The target is a non-specific serine/threonine protein kinase from Actinomycetota.

Target sequence: MGIHAGTTLAGRYVLRSLLAVGGMGEVWRGTDAELDREIAIKVLKDGAMENDTFLKRFRNEAKNAAGLVHSNIAQVFDFGDHDGTPYIVMELVEGEPLSTILERERTLDEARLVTIMRHTCRGLAVAHEAGIMHRDVKPGNLLVQEGDLVKITDFGVSRGTDQTTLTATGMVMGTAQYLAPELALGKPATAASDLYALGIIAFEAVVGKRPFTAASAVDIAIAQVNEPVPPLPAGVSPELHALILQLLDKNPRRRPASALELDRILAELTLTDRDGGAQAPVDLSQPAQPPRRAMPPSIAPREYRPRPDVEHRRPRPR

Starting minibinder: DDDDDDDKTPGEEMEELVDKFFPDGNVTYEELKEKFREYYGDDIDDDQLDFLTQVVLRLYRRRRR

This is the structural model for those sequences.
Amino acid sequence: MGIHAGTTLAGRYVLRSLLAVGGMGEVWRGTDAELDREIAIKVLKDGAMENDTFLKRFRNEAKNAAGLVHSNIAQVFDFGDHDGTPYIVMELVEGEPLSTILERERTLDEARLVTIMRHTCRGLAVAHEAGIMHRDVKPGNLLVQEGDLVKITDFGVSRGTDQTTLTATGMVMGTAQYLAPELALGKPATAASDLYALGIIAFEAVVGKRPFTAASAVDIAIAQVNEPVPPLPAGVSPELHALILQLLDKNPRRRPASALELDRILAELTLTDRDGGAQAPVDLSQPAQPPRRAMPPSIAPREYRPRPDVEHRRPRPR
Amino acid sequence: DDDDDDDKTPGEEMEELVDKFFPDGNVTYEELKEKFREYYGDDIDDDQLDFLTQVVLRLYRRRRR
């Protein structure tokens, strides 16, 4: 009676192979038999259906993301129930979570980081203009494709701007490490809260570790509120260094004013390579373009795993 | 910070809120949790409430000392 390979949902969506398993659900590669296209299908695990928080997050992801259409947002196509088991049908994203890339490589080249951040800003700007704050931006929710194109996923925690709530994801250590100080203190999310999480990601990508860690999620949240940002390595480009500190300002009003403004700042950054040699700066007189990646993606076919709630894992064929 | 609301950090704003809840500065975990339950209403579950209360109480006691 369960969900398995070959299961057909709503007489339309055929599960093919498992991409990912986590504490709250599974992600499957599947086929939309009516449109003859590949899709991803998120399914809530049997045990997770007894947890009201997980069920609410699952349904919120479908509702919040359904109206967001942008090349940097993983699109939700449909949702429903199969014999009491809820599911979400969504875009199959060819790529891997940024968390998997960071686990493997520890740091990113600065131009690559800027490219990833700019794509993320463009997706966040669309969500923010629709009044949706993500509230759980972290490397595991950024799916990185060839050319470092990013698709944002896992809007299950996101809220409209007129809603006040503390996110349940602040209780988990991996999520607490990206949690803005204002969210840790129960304030409503704003665009600045999502930008703070990008600052944590940028710090992690440059240093190889997150700026605030501790034995518990509560202690991490306290550090987000109280502790100064640790020093960045001396080799970091000065403008990127300053931007990371601005993004991690405890006062959300001192961060960049919007995702679009952050995208513009990133387009104008002057970067140096890790050996101190010059890199071509972005020309301020031309339209912004993401920095190009020099290295091709991995060749070996692997299961793609767009699992928003599972971090530090990942695969690629084309 | 006292003369420019735009420069207050979230920690400073939360301290002011707790001061309003408890003007004498005597704050227990249980009292703070109940104030947050009233303040946030139906938008917060017990796990979120316990997390918030732990964070805020420990920060408040550090700043008030």

All structures and binding outcomes here are computed predictions, and none has been measured in an experiment.

Step 1 applies F51L/R63Q to the starting binder, and predicted affinity decreases. In binder helix 3, F51 rests against the target's A217, V218 and A221; leucine reaches only V218, and the binder shifts position. Binder R63 only grazes target N226, and glutamine makes no lasting contact. Losing the broad aromatic ring is the likelier cause, although the edits are not tested separately. The starting design remains the current lead.

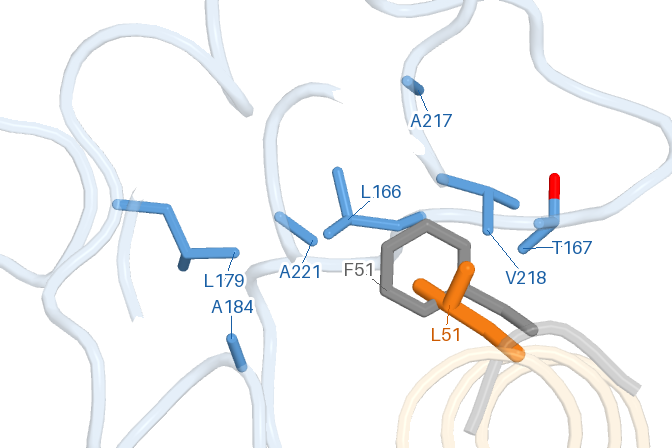
F51L near target A217, V218 and A221, with the old side chain in gray, the new one in orange and target residues in blue. These views use one predicted model apiece and draw its polar contacts as dashes; the text follows the consensus of the predictions, so the two can differ.

Step 2 tries D45T/V55W/R58V, and computed binding goes down sharply. In the current lead, helix 3 sets V55 against target V218, while R58 forms a salt bridge with target D219 and leans on I222. The binder's loop residue D45 has no regular partner. The variant cannot be placed reliably, so any explanation is an inference: tryptophan may be too bulky at 55, and valine at 58 cannot pair with an acid. The edits are dropped.

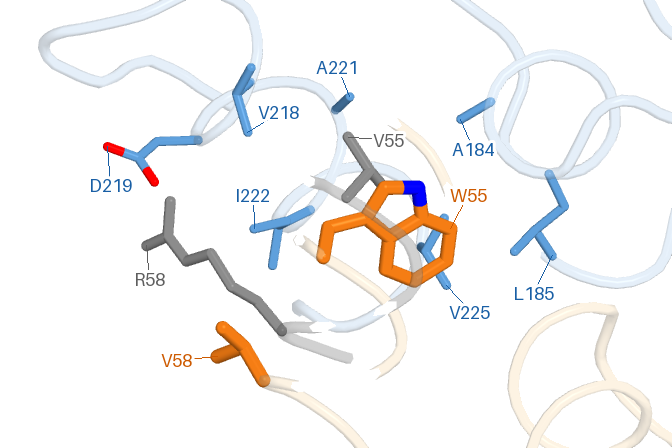
V55W/R58V with target V218, D219 and I222.

In step 3, E13T/Q48V is inferior by the score. E13, in binder helix 1, forms a salt bridge with target K187, which the short, neutral threonine hardly reaches. In helix 3, V48 gains contact with target L166 and T167, where glutamine had no stable partner. The lost charge pair may outweigh that gain, and the current lead stands.

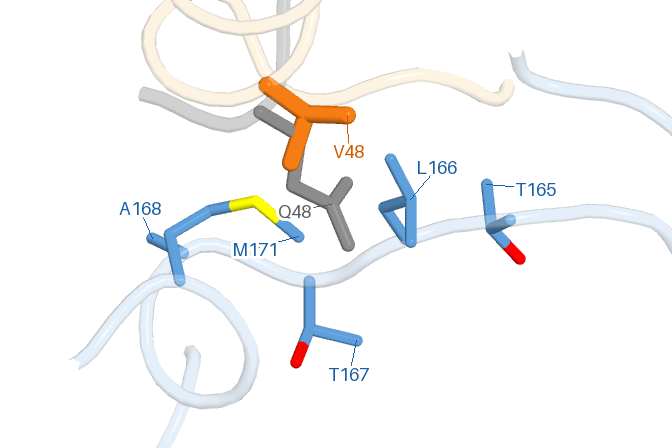
Q48V beside target L166 and T167.

Step 4, D7R/F51M/L52E, is predicted to be very harmful and is discarded. No trustworthy bound arrangement emerges, but the old contacts suggest reasons. Binder loop residue D7 pairs with target R254, so arginine would bring like charges together. In helix 3, methionine replaces the ring at 51, and glutamate puts a charge where L52 meets the target's nonpolar L185. Any of these could contribute.

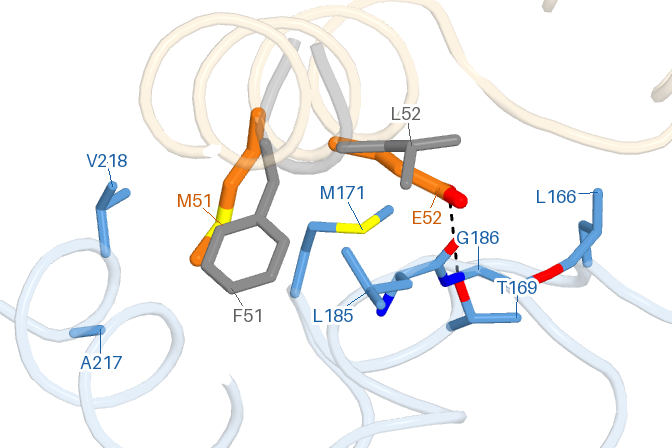
F51M/L52E with target L185, G186, A217 and V218.

With E13Y/Y40L/L52D in step 5, the modelled interaction gets much weaker. Tyrosine at 13 lies against target K187 but cannot keep the salt bridge. Y40, in binder helix 2, touches target G186 and hydrogen bonds to its backbone; leucine does neither. Aspartate at 52 only skims target L183 through G186, in place of leucine's firm contact with L185. New contacts from binder P10 to target K250 and binder R58 to target V218 apparently cannot offset these losses, and nothing is carried forward.

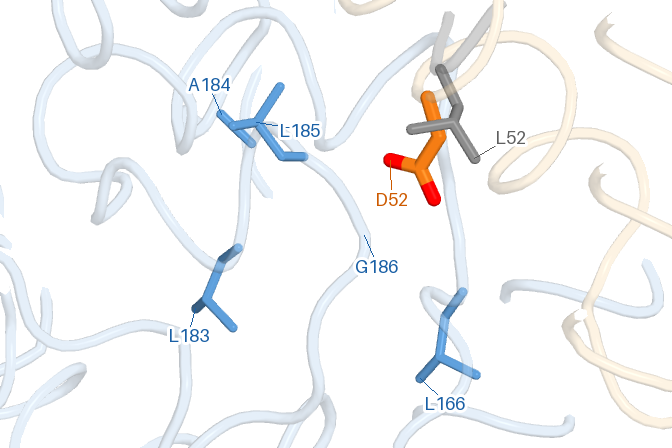
L52D beside target L183, A184, L185 and G186.

Step 6 introduces P10M/L52I, and predicted affinity decreases. P10, in binder helix 1, nestles against target P181, E182 and P252. Methionine keeps these partners and adds L185 and K187, while isoleucine at 52 trades target L185 for G186. Binder R58 also gains target V218, but D6 loses its backbone hydrogen bond to target N251, and T9 leaves target K250. Proline's rigidity may help position that preceding loop, so a longer reach at one site need not improve the whole interface. The current lead is unchanged.

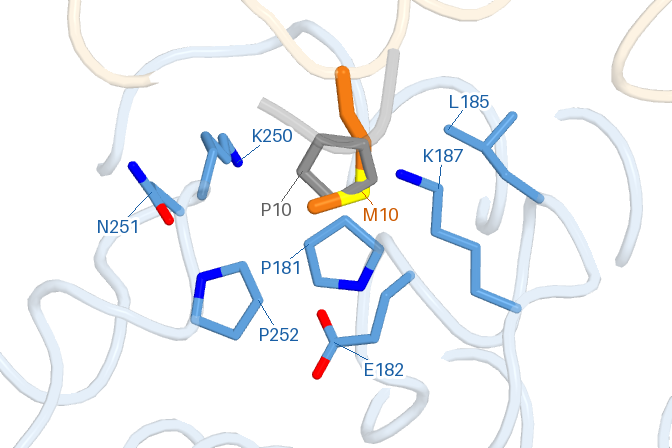
P10M among target P181, E182, L185, K187 and P252.

Step 7, V55A/R58I, is far inferior by the score and is set aside. The binder has no dependable placement. Alanine would offer less surface to target V218, and isoleucine would remove the salt bridge to target D219. As in step 2, positions 55 and 58 change together, so their contributions cannot be separated.

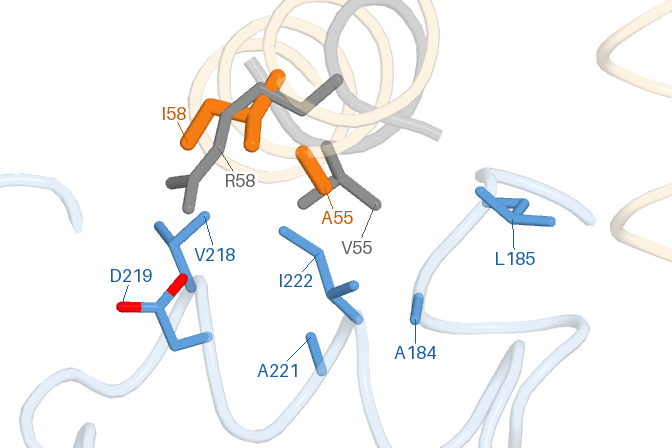
V55A/R58I with target V218, D219 and I222.

Step 8 makes D7V/G11M/V55F, and computed binding goes down steeply. The bound geometry is again uncertain. Valine at 7 gives up the charge that pairs with target R254. G11, in binder helix 1, lies just within reach of target L185 and V225, and V55 already meets target V218, so larger side chains at either position could crowd the interface. These edits are not kept.

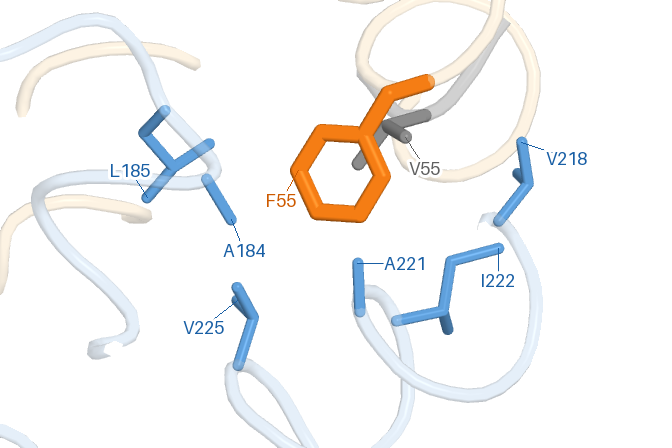
V55F near target L185, V218, A221 and I222.

In step 9, E13Q/K20R/R65Q is predicted to be harmless, though it brings no gain. Glutamine at 13 replaces the salt bridge to target K187 with a hydrogen bond. Binder positions 20, in helix 1, and 65, at the tail, have no consistent target contact before or after. Alongside the threonine and tyrosine variants, this suggests that a polar bond to K187 matters more than the charge itself. The current lead stays.

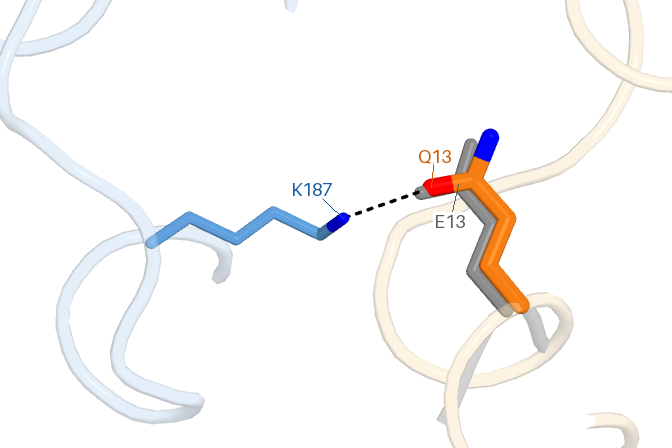
E13Q beside target K187.

Step 10 tests D43N/R62V, and predicted affinity is about the same. Binder loop position 43 has no stable partner in either form. R62, in helix 3, only brushes target I222 and N226, and valine still brushes N226. Binder Y40 loses its close fit against target G186 without evident cost. Both edited positions look peripheral in this design, and neither edit is adopted.

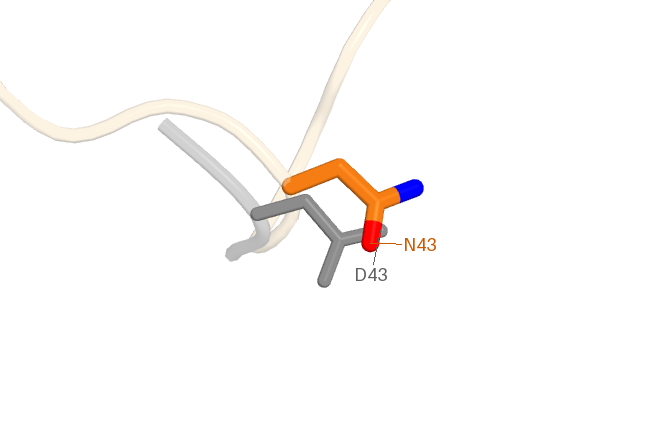
D43N, with the old binder laid onto the new pose and no target residue near enough to draw.

With K8R/R62Q in step 11, the modelled interaction is essentially unchanged. Lysine and arginine at binder loop position 8 both make only glancing contact with target N251. Glutamine at 62 gains a hydrogen bond to target N226, but such a bond may bring little when it replaces bonds to water. The starting design is still the current lead.

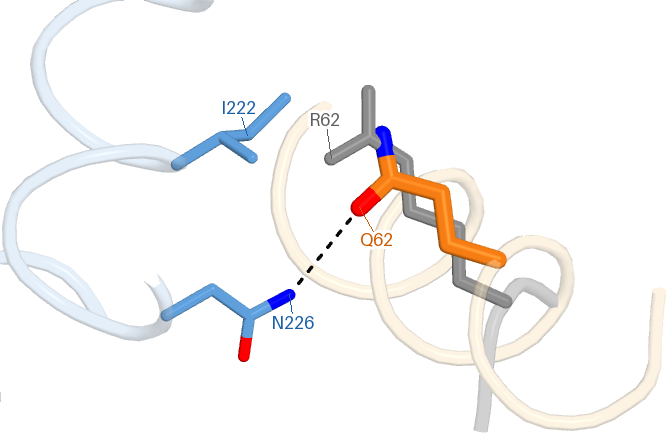
R62Q with target I222 and N226.

Step 12, D43S/L52M, is about level by the score and is not retained. Serine at 43 has no regular target contact, like the aspartate before it. Methionine at 52 preserves the contact with target L185 and extends to G186, so a flexible, uncharged side chain seems an acceptable substitute for leucine.

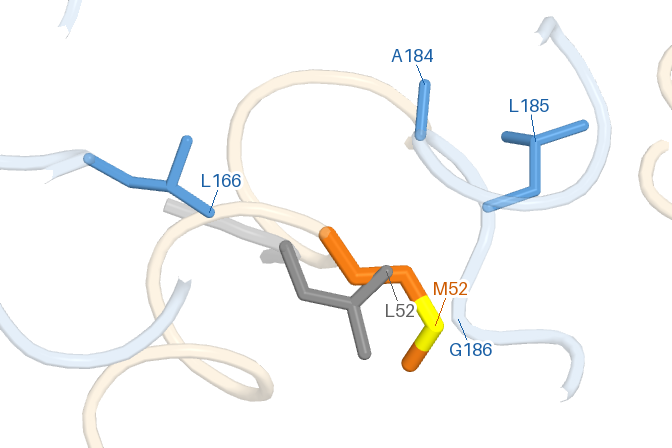
L52M beside target L185 and G186.

Step 13 brings I44L/R58K, and predicted affinity increases. Lysine retains both of arginine's interactions, the salt bridge to target D219 and the contact with I222. Binder loop position 44 has no lasting partner in either form, so the edited residues' own contacts do not explain the gain. Elsewhere, binder D47 now meets target T167 and F51 reaches target L166 and T167, while Y40 loosens against target G186. A subtle repositioning may be responsible, but neither edit can take the credit alone. Both enter the current lead.

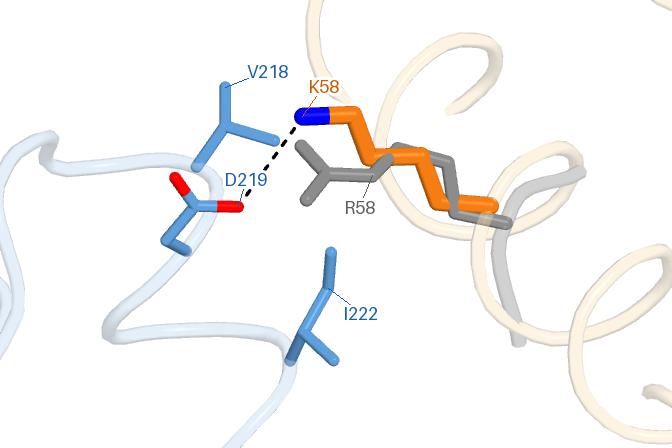
R58K with target V218, D219 and I222.

Step 14 adds F36L/Q48E/L52T, and computed binding goes up. Position 36, in binder helix 2, makes no persistent target contact either way. Q48 lies against target L166 in the current lead, whereas glutamate lightly approaches target R57 and R159, whose positive charges may attract it. Threonine at 52 touches both L185 and G186 of the target.

Around it, binder Y40 settles against the same two residues and L44 reaches G186, while the recently gained contacts with target L166 and T167 disappear. A small, neutral residue at 52 may let its neighbours draw closer, though no variant isolates that effect. All three edits join the current lead.

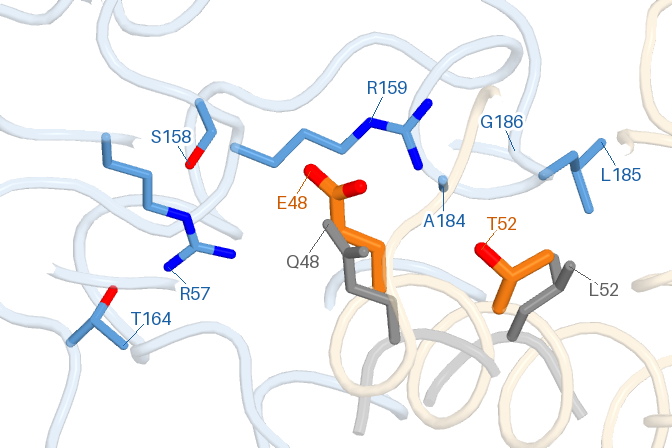
Q48E/L52T with target R57, R159, L185 and G186.

In step 15, Y40H/D45T/V55P makes the modelled interaction much weaker. In the current lead, Y40 hydrogen bonds to the backbone of target L185 and lies along L185, G186 and K187; histidine bonds to and touches only G186. Binder D45 by now has a salt bridge with target R57, which threonine loses. Proline at 55 contacts target A221 and I222 instead of V218 and, lacking a backbone NH, may distort helix 3. Binder Y39 gains a hydrogen bond to target K187, but F51 loses target M171, and R62 loses the salt bridge it now makes with target D219. The edits are rejected.

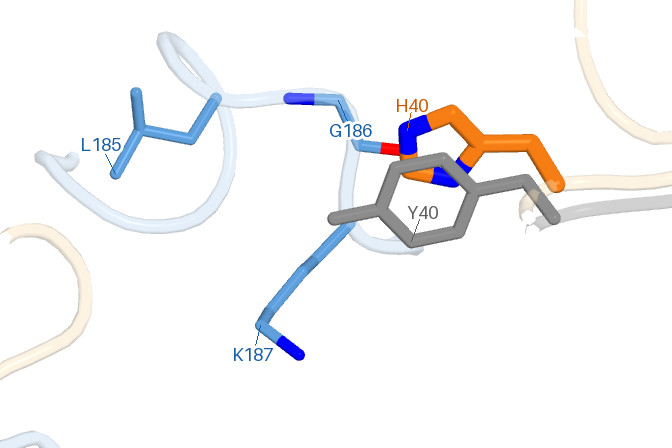
Y40H beside target L185, G186 and K187.

Step 16, F51A/Q54N, is predicted to be harmful. In the current lead, F51 covers a hydrophobic patch formed by target M171, L179, A217, V218 and A221; alanine merely grazes target L166 and T167. Q54, also in helix 3, rests on target V218, which the shorter asparagine scarcely reaches. Binder V55 loses V218 as well, and Y40 loses its fit against target L185. Less buried nonpolar surface is a plausible cause, consistent with step 1, and the current lead holds.

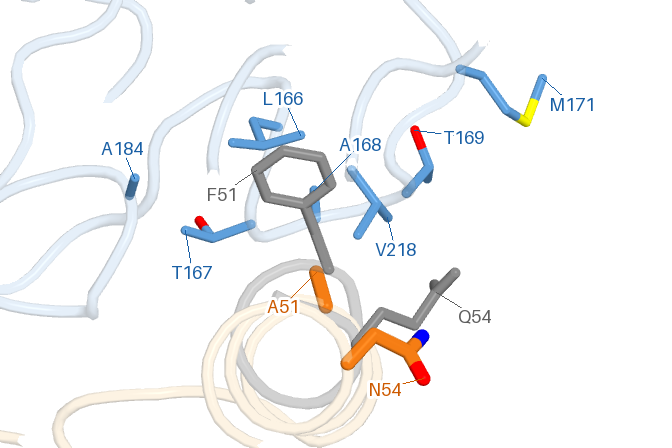
F51A/Q54N with target L166, T167, M171 and V218.

The best design overall comes from step 14. It carries F36L/I44L/Q48E/L52T/R58K, has higher predicted affinity than the start, and its interface is modelled with confidence.

Final minibinder: DDDDDDDKTPGEEMEELVDKFFPDGNVTYEELKEKLREYYGDDLDDDELDFTTQVVLKLYRRRRR

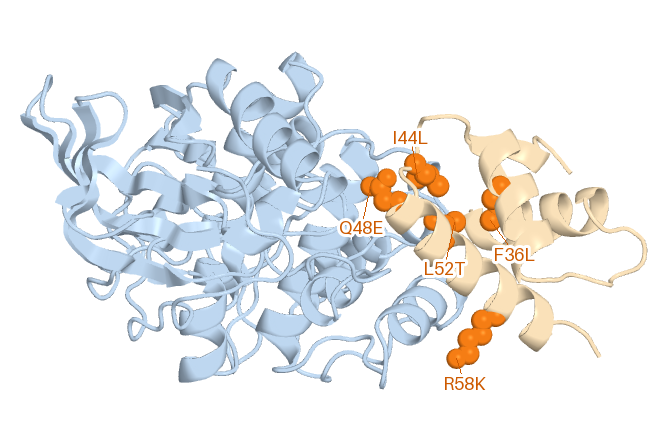
The whole final complex, with the target in pale blue, the binder in pale orange and side chains that differ from the start as orange spheres.

Against this target, the predictions favor a binder whose helix 3 covers the nonpolar surface around target V218 and I222. That means a broad aromatic side chain at binder position 51, a compact valine at 55 and a positive residue at 58 to pair with target D219, supported by Q54 and the unedited L59. Along target L185 to K187, they favor tyrosine at binder position 40, an uncharged residue such as threonine, leucine or methionine at 52, and glutamate or glutamine at 13. Proline suits binder position 10, beside target E182 and P252, and the binder's acidic D6, D7 and D45 complement target R253, R254 and R57, respectively.

The predictions disfavor binders with a smaller residue at 51, an acid at 52, alanine, proline or a large aromatic at 55, a nonpolar residue at 58, or no negative charge at 7. Because every step combines edits, these preferences are inferences from patterns across the variants.